The target is large ribosomal subunit protein uL6, from bacteria.

Target sequence: MSRIGRLPVPVPAGVDVTIDGQEVTVKGPKGTLSRTICEPLSVTRQEDGSILVTRPDDERRSRSLHGLSRTLIHNMMVGVTQGHEKNLEIVGTGYRVAAKGQGIELSLGFSHTVTVEPPEGITLTVDGNLKIKVSGISKEQVGEVAANIRKIRPPEPYKGKGVRYAGENVRRKVGKAGK

Starting minibinder: DEAEERRIRRLRRELERALEAALDYREEHGVSTDLSQFEGMSPEDEELFDRLAFAFQRYIRAMLRRARRRAARQ

Structures and outcomes alike are computed rather than measured, with each effect on binding judged from a predicted complex and how its interface rates.

Round 1 makes L64I in the binder's second helix, and the variant will presumably bind on par with the starting design, the first incumbent. Binder L64 only grazes target T36, whereas isoleucine rests against it. The closer contact brings no clear advantage, and L64 stays.

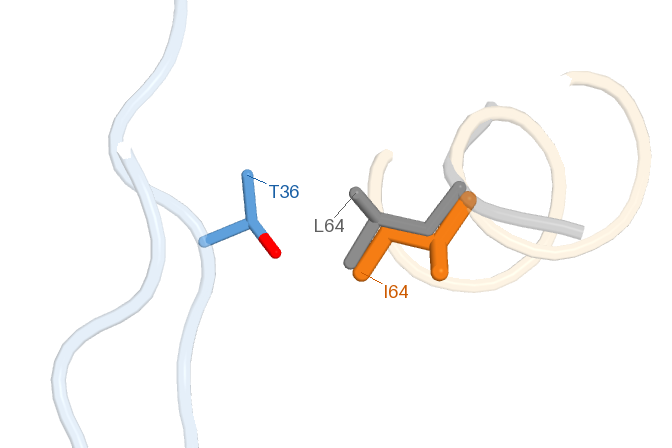
L64I beside target T36, with the old binder overlaid on the new pose, the old side chain in gray, the new one in orange and the target residue in blue. In every panel, a dashed line is a polar contact in that particular model; the text goes by what most predictions agree on, which may be fewer bonds.

Round 2 tries L35Y/F54Y, and the modelled interface likely rates worse than the incumbent's. In the incumbent, loop residue L35 lies against target S64, G67 and L68 and hydrogen-bonds through its backbone to target T71, while F54 in helix 2 meets target E144. The variant cannot be placed reliably on the target, so its contacts are unknown. Either tyrosine may be too large or too polar for its site, and neither is kept.

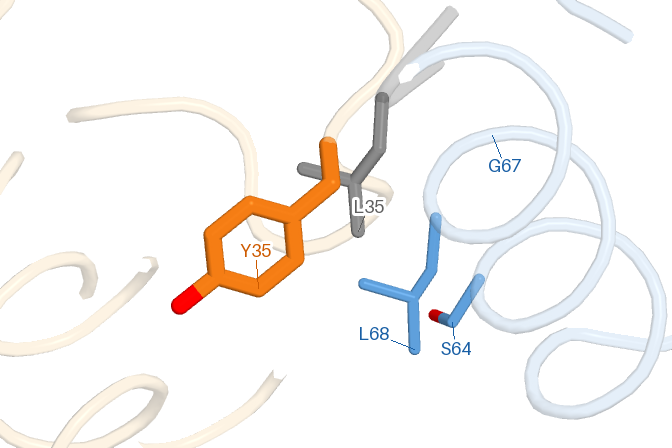
L35Y with target S64, G67 and L68.

Round 3 introduces D50Q in helix 2, and predicted affinity stays level. Binder D50 forms a salt bridge with target K139; the longer, neutral glutamine instead lies against target G143 and E144. This suggests that the bridge is dispensable or that the new packing compensates for it. The incumbent stands.

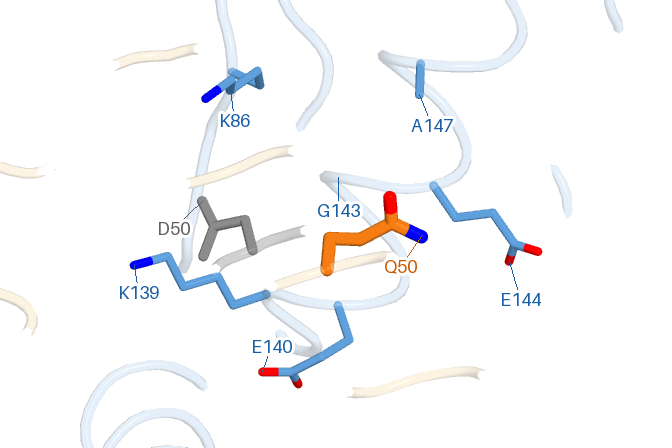
D50Q among target K86, K139, E140, G143, E144 and A147.

Round 4 makes E16D in helix 1, and the variant is expected to bind more strongly than the incumbent. Binder E16 has no consistent partner, but D16 forms a salt bridge with target R61, and another appears between binder E20 and target R60. Since the charge is unchanged, the shorter side chain probably positions its carboxylate better against this basic patch. E16D is carried forward.

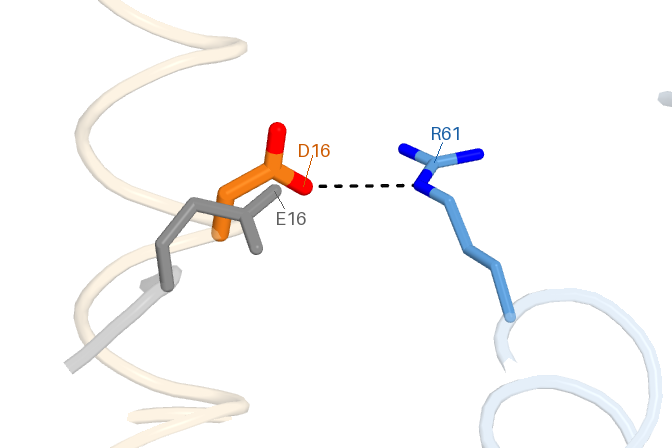
E16D beside target R61.

Round 5 combines D50N/I60V/M63Q, all in helix 2, and the computed interface likely rates far better than the incumbent's. Binder N50 gives up the salt bridge to target K139 and only brushes target E140, G143 and E144. V60 keeps the isoleucine's contacts with target T36 and C38, and Q63 just reaches C38, where methionine had no lasting contact. Elsewhere, the backbones of binder Q37 and F38 gain hydrogen bonds to target T71, and binder Y59 meets C38, while contacts with target S64, H74 and Y165 lapse.

Removing a negative charge near target E140 and E144 may help, as may a smaller side chain at binder position 60, but no single mutation can be credited. All three enter the incumbent.

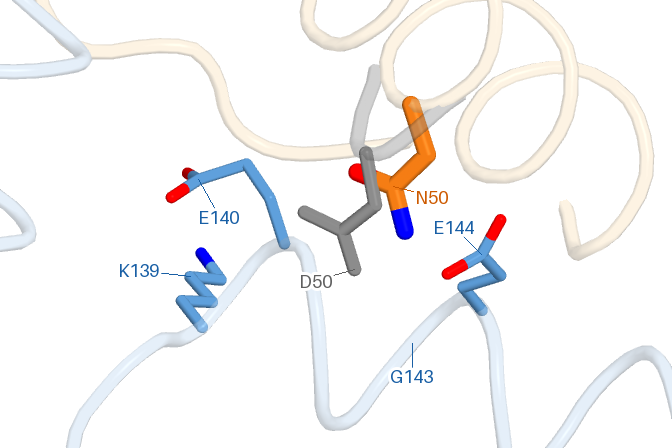
D50N with target K139, E140, G143 and E144.

Round 6 tries L35P/S36E/L64R, and predicted affinity falls steeply. Binder L35 contacts target G67, L68 and T71, whereas P35 sits by target R63 and S64. Binder position 36 trades target I4 for salt bridges to R3 and R55, and binder R64 adds a bridge to target E23 and a hydrogen bond to T36. However, binder positions 35, 37 and 38 all lose their backbone hydrogen bonds to target T71, and binder E27 loses its bridge to target R60. Proline restricts the backbone and lacks an amide hydrogen, so it may displace the loop at a cost the new charge pairs cannot repay. The set is dropped.

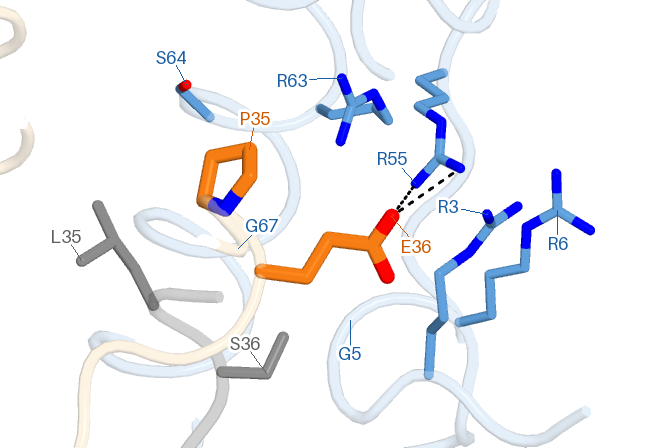
S36E and L35P with target R3, R55, R63, S64 and G67, the old binder overlaid on the new pose.

Round 7 makes F38T in the loop, and the variant is predicted to bind more strongly than the incumbent. Threonine still touches target T71, although the backbone hydrogen bonds from binder positions 37 and 38 disappear, along with the loop's contacts with target I4. Binder L35 regains target S64. A smaller residue may let the loop seat that leucine better, though the contacts alone do not clearly explain the gain. F38T is kept.

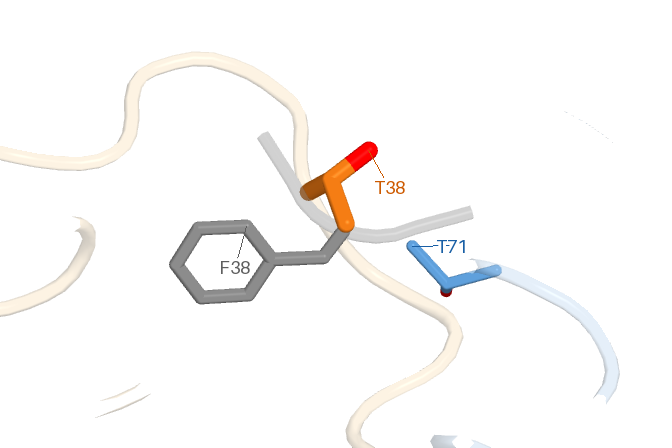
F38T beside target T71.

Round 8 pairs D16Y/F49W, and the predicted interface is likely far worse than the incumbent's. Binder Y16 touches target R61 but cannot form the aspartate's salt bridge. In helix 2, W49 retains the phenylalanine's contacts with target L68, T71 and L72 and extends to E140. Binder L35, T38 and Q63 lose their respective contacts with target G67, T71 and E39. The missing charge pair, crowding by the larger ring, or both could be responsible. D16 and F49 stay.

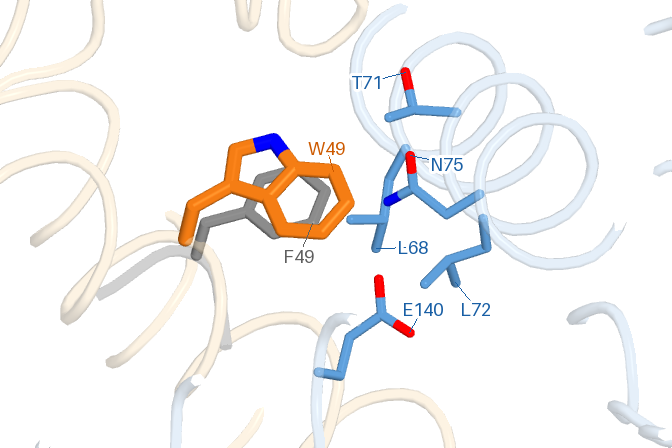
F49W among target L68, T71, L72, N75 and E140.

Round 9 introduces Q63Y, and computed affinity holds level. The binder glutamine's hydrogen bond to target E39 gives way to tyrosine packing against the same residue, and binder F56 loses touch with target C38. One kind of contact seems to substitute for the other, and Q63 remains.

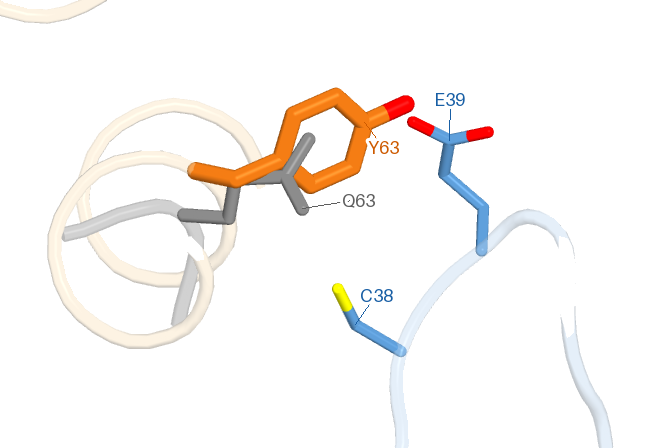
Q63Y with target C38 and E39.

Round 10 combines R12P/L35A/F56Y, and the variant is expected to bind far more weakly than the incumbent. P12 removes a binder positive charge close to target R61, but puts a proline in helix 1. A35 keeps the backbone hydrogen bond to target T71 and the contact with G67, yet no longer reaches S64 or L68. In helix 2, Y56 preserves the phenylalanine's packing, adds target L72, and hydrogen-bonds to target S69 and the backbone of C38. A disturbed helix or thinner loop packing could outweigh those additions, though a cost from burying the hydroxyl cannot be excluded. None is retained.

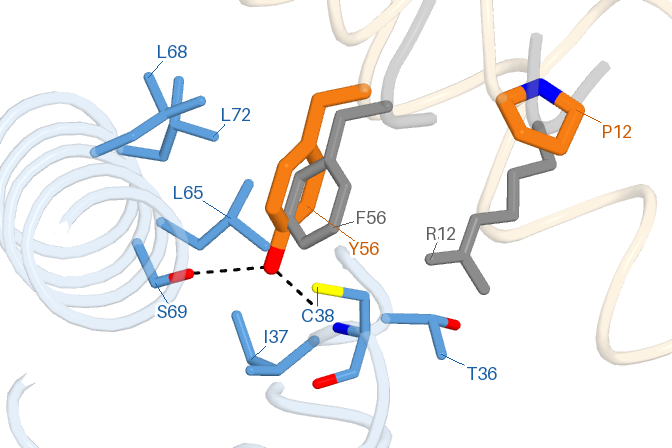
F56Y and R12P, with target C38, L65, L68, S69 and L72 among the residues drawn.

Round 11 tries Q37D/F56H, and the modelled interface likely matches the incumbent's. Binder loop position 37 has no stable partner before or after. H56 keeps target C38 and L68, loses L65 and gains a hydrogen bond to target R35, while binder Q63 loses its bond to target E39. The more polar ring may make up for lost packing through hydrogen bonding. The incumbent is unchanged.

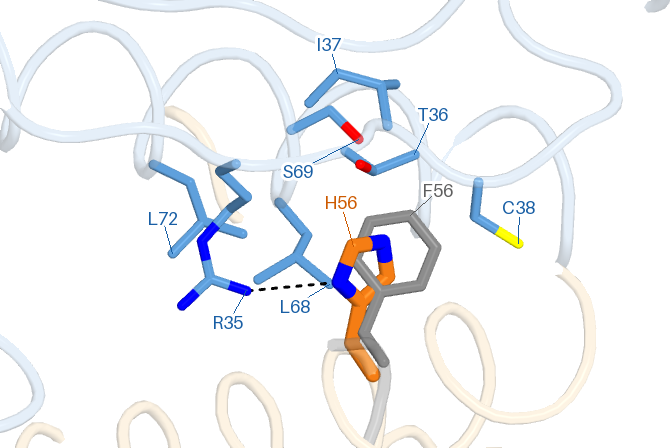
F56H near target R35, C38, L68 and L72.

Round 12 makes P43D/V60A in helix 2, and predicted affinity rises. Binder D43 keeps the proline's contact with target Y165 and adds a salt bridge to target K86, despite lying near the like charge of E168. A60 touches target I37 as well as the valine's partners, T36 and C38. Binder L15 gains target L65, binder F56 gains I37, and binder E46 bridges to target K139; the L35 contact with target G67 and the Q63 bond to the target E39 side chain are lost.

The added charge pairs may anchor one end of the helix while alanine lets a later turn settle closer, but their shares cannot be separated. Both mutations are carried forward.

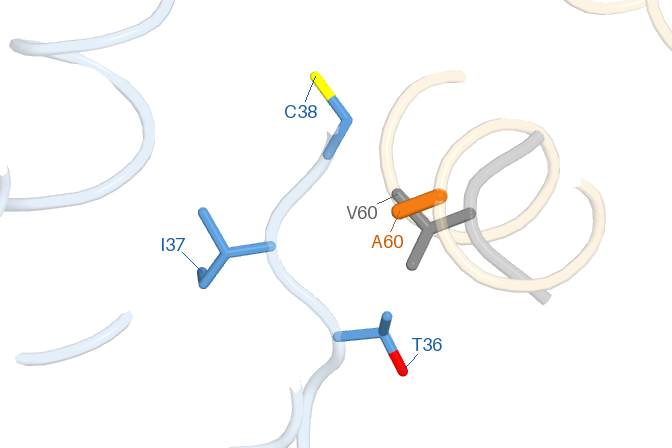
V60A with target T36, I37 and C38.

Round 13 pairs L19V/E46V, and the variant is predicted to bind more weakly than the incumbent. In helix 1, binder L19 rests on target S64, whereas the shorter valine only skims S64 and L65. In helix 2, V46 forfeits the glutamate's salt bridges to target K86 and K139 and finds no replacement. Binder T38, N50 and A53 also lose contacts. Reduced reach and lost charge pairing are both plausible causes, and the pair is set aside.

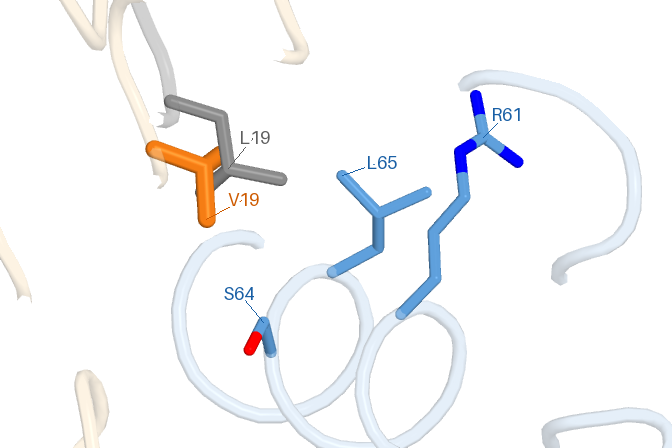
L19V near target R61, S64 and L65.

Round 14 tries E46W/F54K, and the computed interface likely rates the same as the incumbent's. Binder W46 loses both salt bridges but lies against target K139. K54 replaces aromatic packing on target E140 and E144 with a salt bridge to E144. The changes may offset each other, so an acid at binder position 46 is not essential in every setting. Neither is adopted.

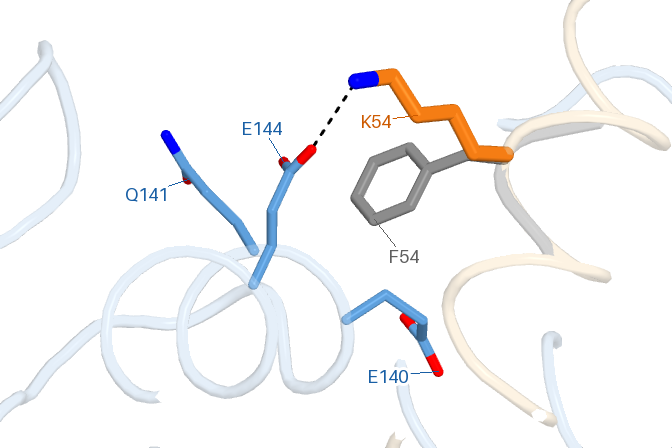
F54K with target E140, Q141 and E144.

Round 15 introduces D43Y, and modelled affinity is about unchanged. The tyrosine gives up the salt bridge to target K86, lies against target Y165 and E168, and hydrogen-bonds to the backbone of A166. Binder E46 loses its bridge to target K139, and binder N50 leaves target E140. New packing and relief of repulsion near E168 plausibly balance those losses. D43 stays.

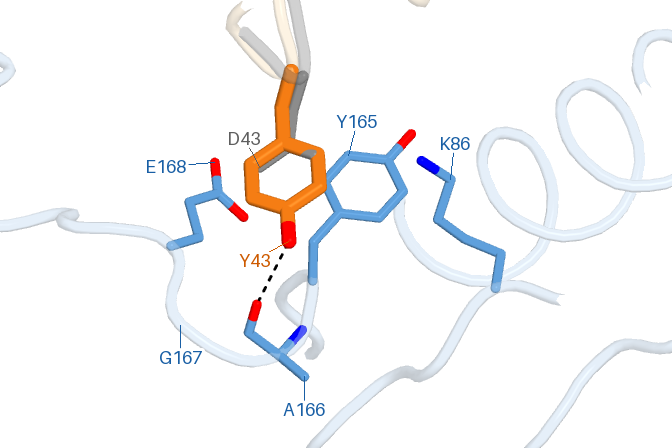
D43Y among target K86, Y165, A166, G167 and E168.

Round 16 makes S32T in the binder loop, and the variant is expected to bind about as well as the incumbent. Neither serine nor threonine engages the target consistently, so the extra methyl group appears to have nothing to act on. S32 remains.

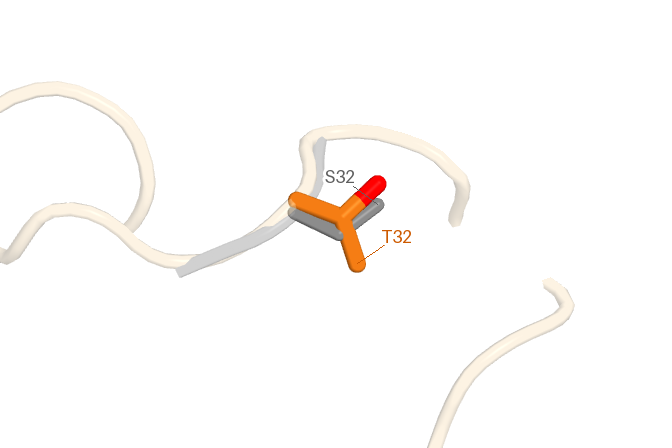
S32T, with no target residue close enough to draw.

Round 17 pairs S36E/Q57E, and the predicted interface is likely on par with the incumbent's. Binder E36 stays against target G67 and turns the serine's hydrogen bond with target R70 into a salt bridge. In helix 2, E57 repeats the glutamine's contacts with target R35 and the backbone of T36. Binder T38 loses target T71 and binder E46 its bridge to target K139, which may cancel any benefit. The incumbent holds.

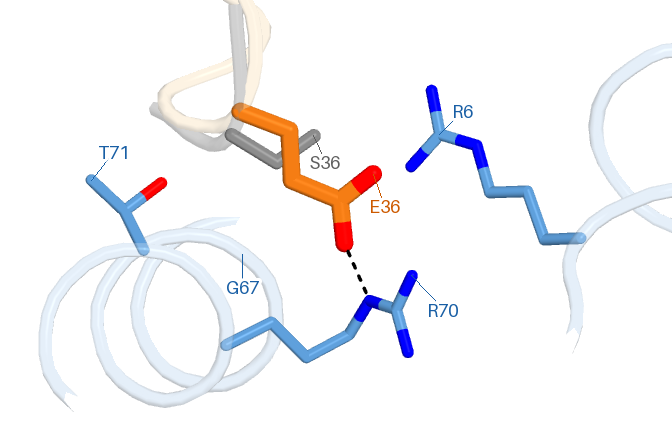
S36E with target R6, G67, R70 and T71.

The best design overall is the round 12 variant, which carries E16D/F38T/P43D/D50N/I60A/M63Q relative to the start. It is predicted to bind far better than the starting design, and its interface is modelled with confidence.

Its sequence is: DEAEERRIRRLRRELDRALEAALDYREEHGVSTDLSQTEGMSDEDEELFNRLAFAFQRYARAQLRRARRRAARQ

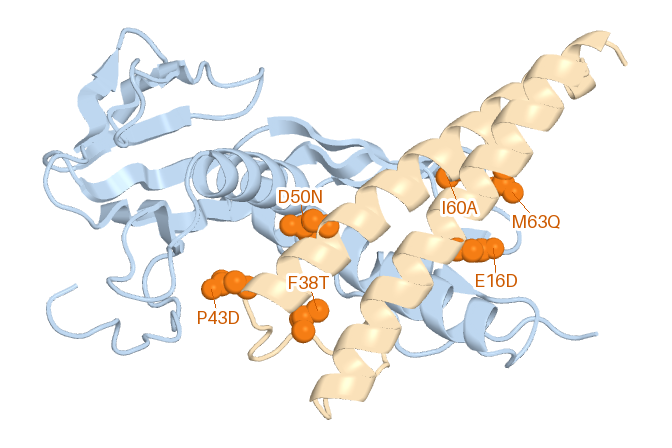
The whole final complex, with the target in pale blue, the binder in pale orange and the side chains that differ from the start as orange spheres.

Against this target, the predictions favor a hydrophobic center on the helix running from target S64 to L72, supplied by binder L15, L19, L35, F49, L52, A53 and F56. Leucine is the safest choice at position 35, with its backbone bonded to target T71: every variant replacing it fares worse, though each also carries other mutations. Threonine is preferred to phenylalanine at binder position 38, and position 56 accepts histidine alongside Q37D. Both improving sets that alter binder position 60 shrink it, suggesting that a small side chain suits target T36 to C38.

Around that center, the models favor acids facing basic target residues: binder D16 at R61, where aspartate outperforms glutamate, binder E27 at R60, and binder D43 and E46 at the K86 and K139 patch. Neutral asparagine at binder position 50, beside target E140, belongs to the most clearly improved set, although glutamine there changes little. Binder positions 32, 43, 63 and 64 each tolerate an alternative. The predictions argue against combinations that put proline at position 12 or 35, shorten L19 while stripping the charge from E46, or enlarge F49 while removing D16, and they do not reward extra salt bridges gained while the loop loses its hold on target T71.